Client: My target is an ArpU family phage transcriptional regulator from Ligilactobacillus equi, possibly just one domain of it: MIFDEVDQKKTADKVDTFFKKDYERLKVMASVSIGSSSYGERVSESKLNGQEERYTRKAWASQIVEAVQTAINSCDERCKNLLELRYLKNYAVWQVAQNIGYSDSMYHQLRRKACNQFADAFEVVAEPLLGDDSDLHVYK

My starting nanobody is: EVQLVESGGGLVQAGGSLRLFCAASGFTVSRATMAWLRQAPGKRREWVALIFVSGSPFYADSVKDRFTISRDNAKNTVSLQMNSLKPEDTAIYFCARLSIFLDTLWGQGTQVTVSS

This is the structural model for those sequences.
């Protein structure tokens, strides 16, 4: 049987980058349309058009944020806890390791597992929204 | 080469209809979130419609019930049916592919002018 084999280490690194960069930006788009209005008090007609564009991106971003949450919730309990602490609550690595009772070495093994479970779940959950962008795997 | 090319724009009287087309090359429209945006003279670009990979559409309030976004997978195109056109719909209309990883891909735009 011939399959594309997943590079689990590179997949975990891609998932890490996704959470730290793309997901953070999506969360801002999904939640901040009201908070961003404070910038707009100095802006007239441009503010109105910019608000409409931000609301459009908010709808798109909100669906993706929901898909991320669903994918995290489908992971094994330890993997879910790691993902929540590290990427949703922004705990430092040592804080997460301490919380889950793991050494640094064991933490990194669990992180790789958790990120790969997330990639598997996210591909399924996000496919109706994003199509090809739902695949966070890196293949050998 | 990845590109989007819009067509179908023109001059139409208020109350009329027009259908815009967006032809994609270098990627498959059914595998990405696709959108239509517009830019009126002197204004910023604004969202009009978006279609998710599932086929579920989402519309700006200003065009809801008048415009319909759709996809033709065999022709690899996205279209925008515009009914009950108003002078305020006058704009350059752009097709776009949205991605969480790649920069938004834009077409060159097609002019729609609605006369009173």

How does it sit?

Consultant: Its CDR2 and CDR3 surround the target's Trp60, with CDR2 also hydrogen-bonding to the backbone at target Pro128. CDR3 reaches target Phe18 and Asp133, while CDR1 meets nearby acidic residues. Numbering runs sequentially along each chain. All structures and binding effects here are computed predictions, not experimental measurements.

Client: What about R31G with S56I? Binder Arg31 forms salt bridges to target Glu127 and Asp132, while binder Ser56 has no steady contact.

Consultant: The candidate ranks about level with the parent sequence, which stays. Gly31 only grazes the target and Ile56 makes no lasting contact, so those salt bridges seem dispensable here.

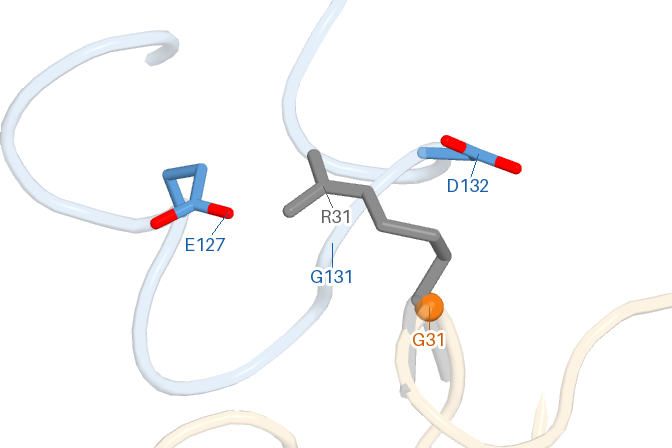
R31G near target Glu127, Gly131 and Asp132, with the old side chain gray, the new one orange and target residues blue. Dashes in these pictures mark polar contacts in a single prediction; the text follows the consensus of the predictions, so the two can differ.

Client: And V53I? Binder Val53 bonds to the backbone of target Pro128 and lies against Leu129, Leu130 and Gly131.

Consultant: Predicted affinity decreases sharply, and no reliable pose emerges. So close to the target's backbone, there may be no room for another carbon.

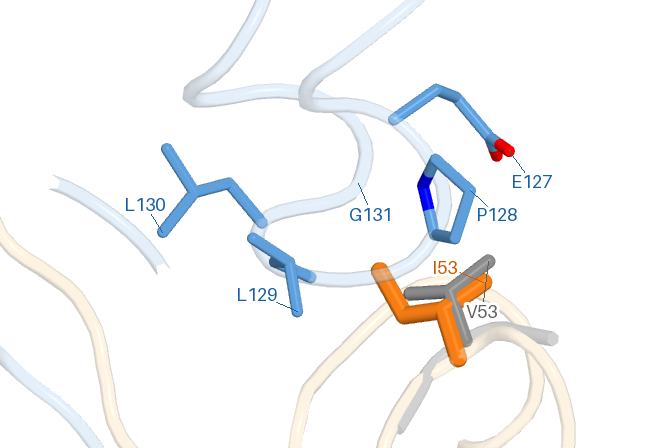
V53I beside target residues Glu127 through Gly131.

Client: S99Y? Binder Ser99 hydrogen-bonds to target Asp133.

Consultant: It ranks worse. Tyr99 only brushes target Trp60 and Asp133, and neighboring Ile100 loses its own bond to Asp133. The ring probably cannot reproduce serine's short reach.

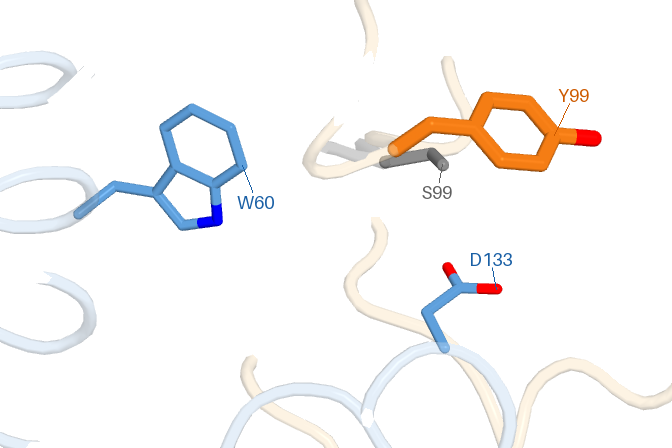
S99Y with target Trp60 and Asp133.

Client: How about F52W? Binder Phe52 rests against target Trp60, Gln63 and Leu129.

Consultant: Predicted affinity increases, and this becomes the parent sequence. Trp52 keeps the same partners, while binder Val53 gains a backbone bond to Leu129. The larger ring likely fills the space more fully.

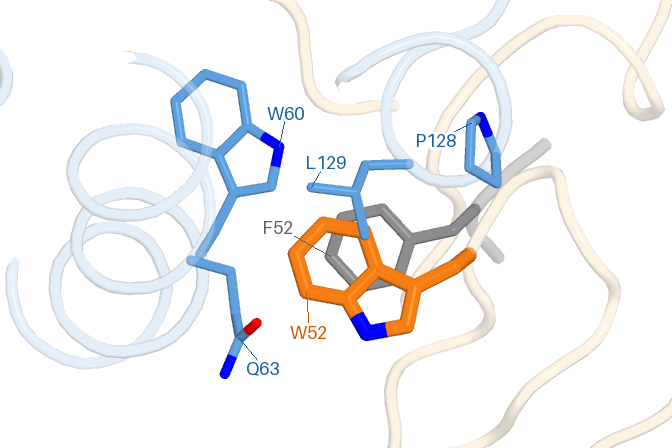
F52W among target Trp60, Gln63, Pro128 and Leu129.

Client: Then W52L with F101S? Binder Trp52 has those three partners, and Phe101 touches target Asp22, Asp133 and Leu136.

Consultant: This candidate comes out far behind in the prediction, without a dependable pose. Two large rings disappear together, so either loss could be responsible.

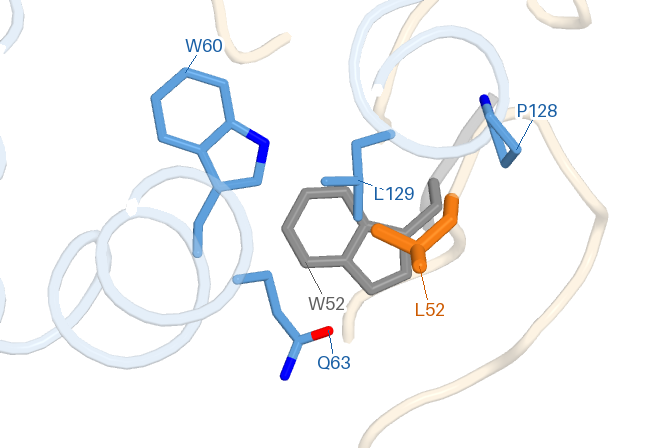
W52L with target Trp60, Gln63, Pro128 and Leu129.

Client: What if F101N accompanies T104S? Binder Phe101 has the contacts just mentioned, and Thr104 has no steady ones.

Consultant: It underperforms badly in silico, and its placement is uncertain. Losing the ring's packing is the likelier cause, though neither mutation is tested alone.

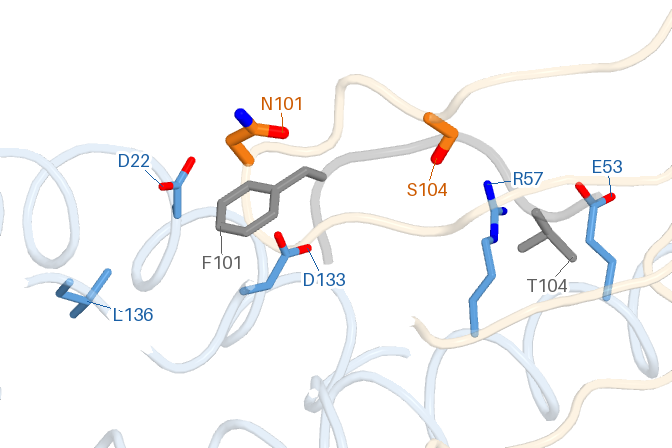
F101N and T104S with target Asp22, Glu53, Arg57, Asp133 and Leu136.

Client: V53T with L98W? Binder Val53 follows the target from Pro128 to Gly131, and Leu98 touches target Trp60.

Consultant: The pair ranks better, and both enter the parent sequence. Thr53, about valine's size, keeps its contacts and adds a hydrogen bond to the backbone of target Gly131. Trp98 spreads across target Thr56, Arg57 and Trp60. Either gain could explain the improvement.

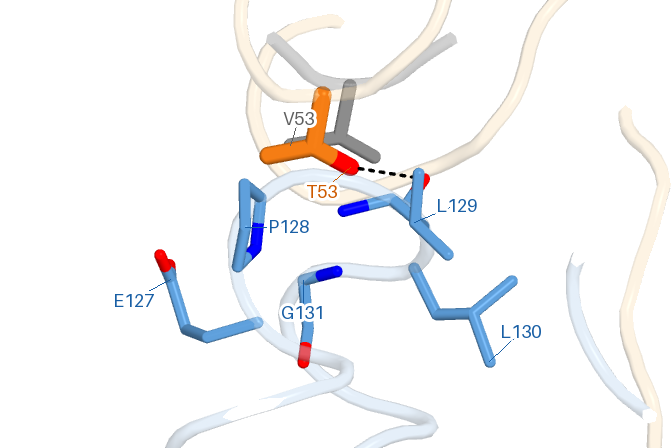
V53T along target residues Glu127 through Gly131.

Client: S54N? Binder Ser54 bonds to target Pro128 through both backbone and side chain.

Consultant: Predicted affinity is essentially unchanged, so serine stays. Asn54 keeps the backbone bond and packing but loses the side-chain bond, which apparently matters little.

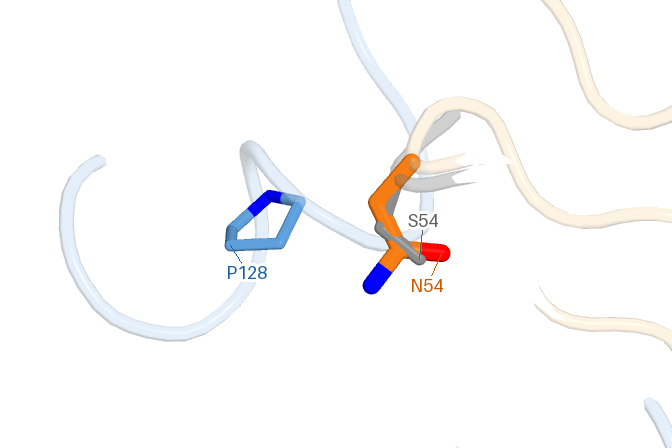
S54N next to target Pro128.

Client: And F58Y with F101I? Binder Phe58 touches target Ala59, while Phe101 meets target Phe18, Asp22, Asp133 and Leu136.

Consultant: It ranks much worse, with no trustworthy pose. Isoleucine may be a poor substitute for a flat ring, but the added hydroxyl at 58 could also be at fault.

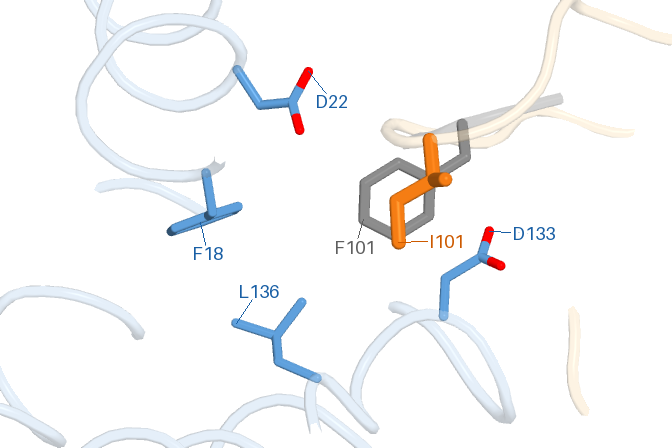
F101I with target Phe18, Asp22, Asp133 and Leu136.

Client: What does F58W do, at that contact with target Ala59?

Consultant: Predicted affinity decreases steeply, and the pose is unresolved. The bigger ring may not fit among its present neighbors.

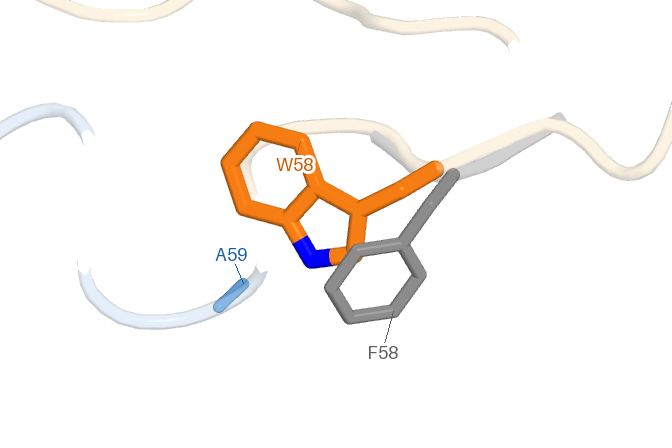
F58W overlaid on the parent's pose near target Ala59.

Client: R31L with I100F? Binder Arg31 pairs with target Asp132, and Ile100 nestles among target Phe18, Asp22, Trp60, Ile64 and Leu130.

Consultant: The candidate falls far behind in the prediction and finds no convincing pose. Since Arg31 seemed dispensable earlier, I suspect phenylalanine crowds that largely hydrophobic pocket, though the pairing leaves this open.

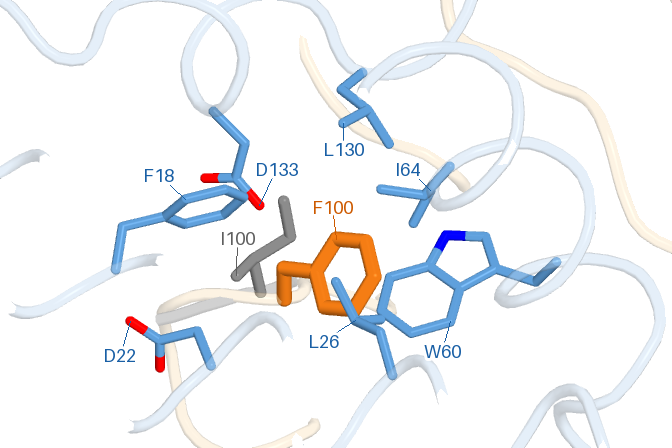
I100F overlaid on the parent's pose among target Phe18, Asp22, Leu26, Trp60, Ile64, Leu130 and Asp133.

Client: W52Y? Binder Trp52 still lies against target Trp60, Gln63 and Leu129.

Consultant: It ranks far worse. Tyr52 hydrogen-bonds to Gln63 and still touches the other two, but binder Thr33 and Leu50 lose their packing against Trp60. One polar bond seemingly cannot replace the broader ring.

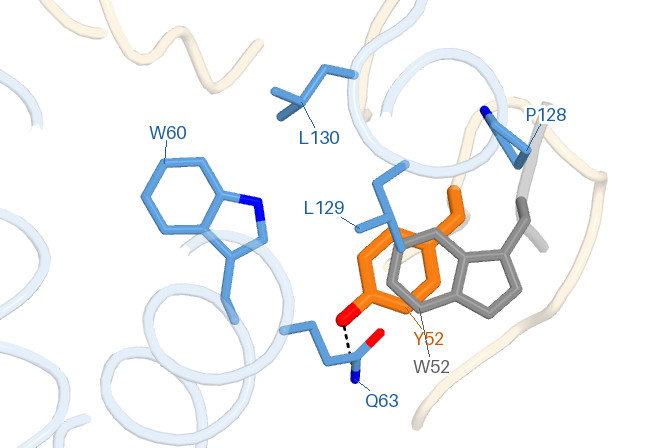
W52Y with target Trp60, Gln63, Pro128, Leu129 and Leu130.

Client: T33A with W98L? Binder Thr33 touches target Trp60 and bonds to Leu129's backbone, while Trp98 covers target Thr56, Arg57 and Trp60.

Consultant: Predicted affinity decreases greatly. The nanobody shifts, Ala33 loses the hydrogen bond, and Leu98 reaches only Trp60. Both smaller side chains may weaken the hold on this patch.

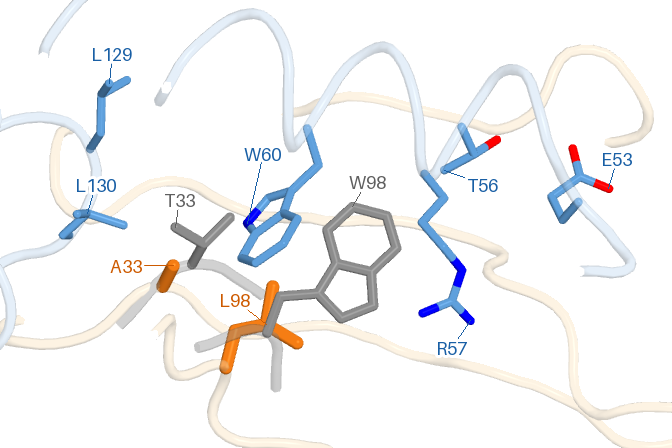
W98L and T33A with target Glu53, Thr56, Arg57, Trp60, Leu129 and Leu130.

Client: R31G with W52F? That changes the binder's salt bridge to target Asp132 and its ring beside target Trp60, Gln63 and Leu129.

Consultant: This underperforms heavily in silico, with no credible pose. R31G was tolerated in an earlier background, so the smaller ring is my first suspect.

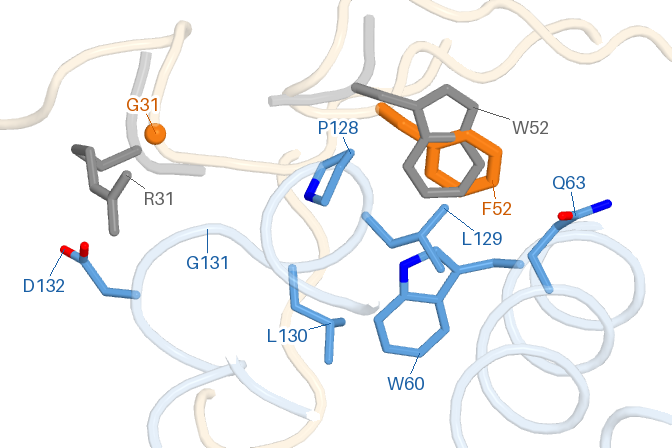
W52F and R31G with target Trp60, Gln63 and Pro128 through Asp132.

Client: And W52F alone, at those same three target residues?

Consultant: It also ranks much worse. Phe52 keeps all three partners, but the pose moves, binder Leu50 leaves Trp60, and binder Thr53 loses its backbone bond to Leu129. Tryptophan appears to hold its neighbors in register.

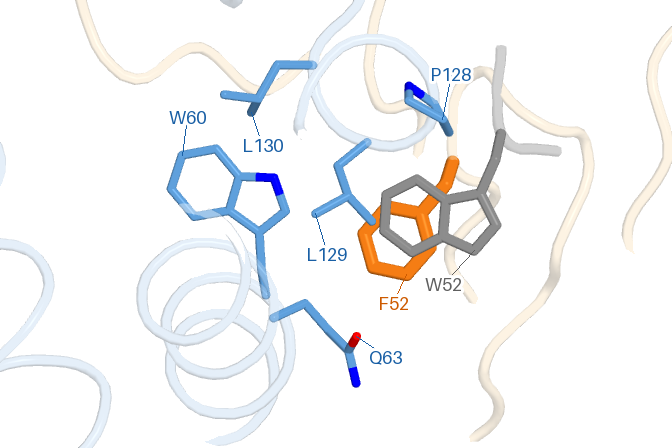
W52F with target Trp60, Gln63, Pro128, Leu129 and Leu130.

Client: What about L50H with F58W? Binder Leu50 touches target Trp60, and Phe58 touches target Ala59.

Consultant: The pair outperforms the parent sequence in silico and replaces it. His50 keeps the Trp60 contact, while Trp58 reaches target Gln63 as well as Ala59. F58W alone fared badly, so His50 changes how it is tolerated, perhaps because a flat ring leaves it room. L50H alone is untested.

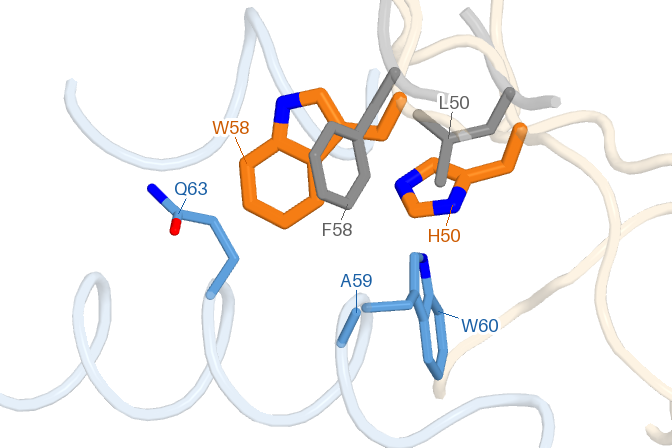
F58W and L50H with target Ala59, Trp60 and Gln63.

Client: S54G with S99D? Binder Ser54 bonds to target Pro128, and Ser99 to target Asp133.

Consultant: Predicted affinity decreases markedly, and no pose is well supported. Asp99 would plausibly repel Asp133, while glycine could loosen CDR2. The two effects cannot be separated.

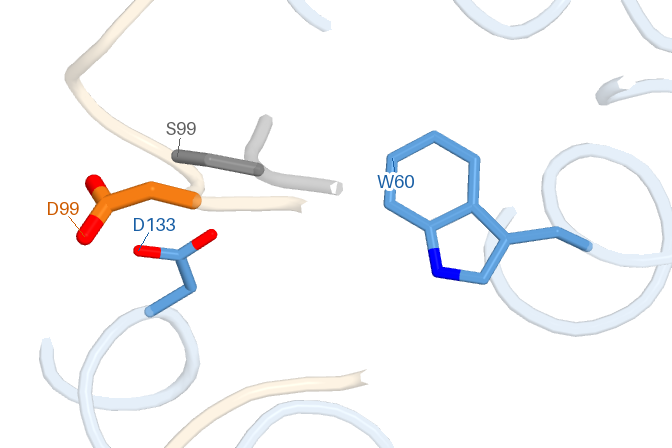
S99D overlaid on the parent's pose near target Trp60 and Asp133.

Client: Which design is best overall?

Consultant: The one carrying L50H, F52W, V53T, F58W and L98W. It ranks far better than the start, and its interface is predicted with confidence: EVQLVESGGGLVQAGGSLRLFCAASGFTVSRATMAWLRQAPGKRREWVAHIWTSGSPWYADSVKDRFTISRDNAKNTVSLQMNSLKPEDTAIYFCARWSIFLDTLWGQGTQVTVSS

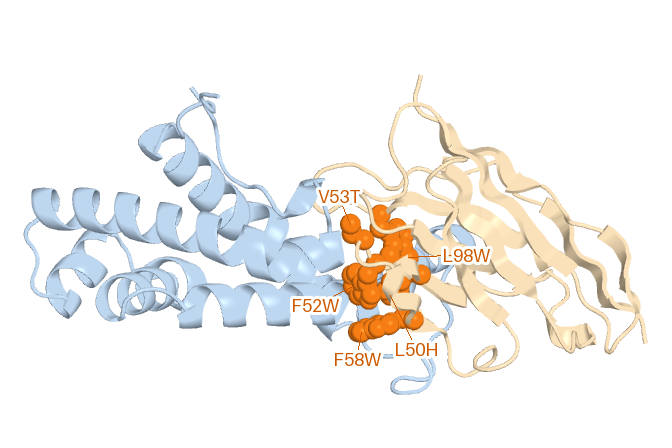
The final complex, with the target pale blue, the binder pale orange and side chains that differ from the start as orange spheres.

Client: So what does this target want from a binder?

Consultant: The predictions favor broad rings around target Trp60. Tryptophan at binder position 52 has the clearest support. Trp98 is favored alongside Thr53, and Trp58 only in company with His50. Along the target's Pro128 to Gly131 stretch, they favor backbone pairing and a compact residue at binder 53, with Thr33 supplying another hydrogen bond. In CDR3, keep a small hydrogen-bond donor at 99 facing target Asp133, and probably Ile100 and Phe101 against target Phe18 and its neighbors, though those two change only in paired mutations. Binder positions 31 and 54 look more forgiving. Avoid a smaller side chain at 52, extra bulk at 53 or 99 and, more tentatively, a ring at 100, losing the ring at 101, or negative charge beside target Asp133.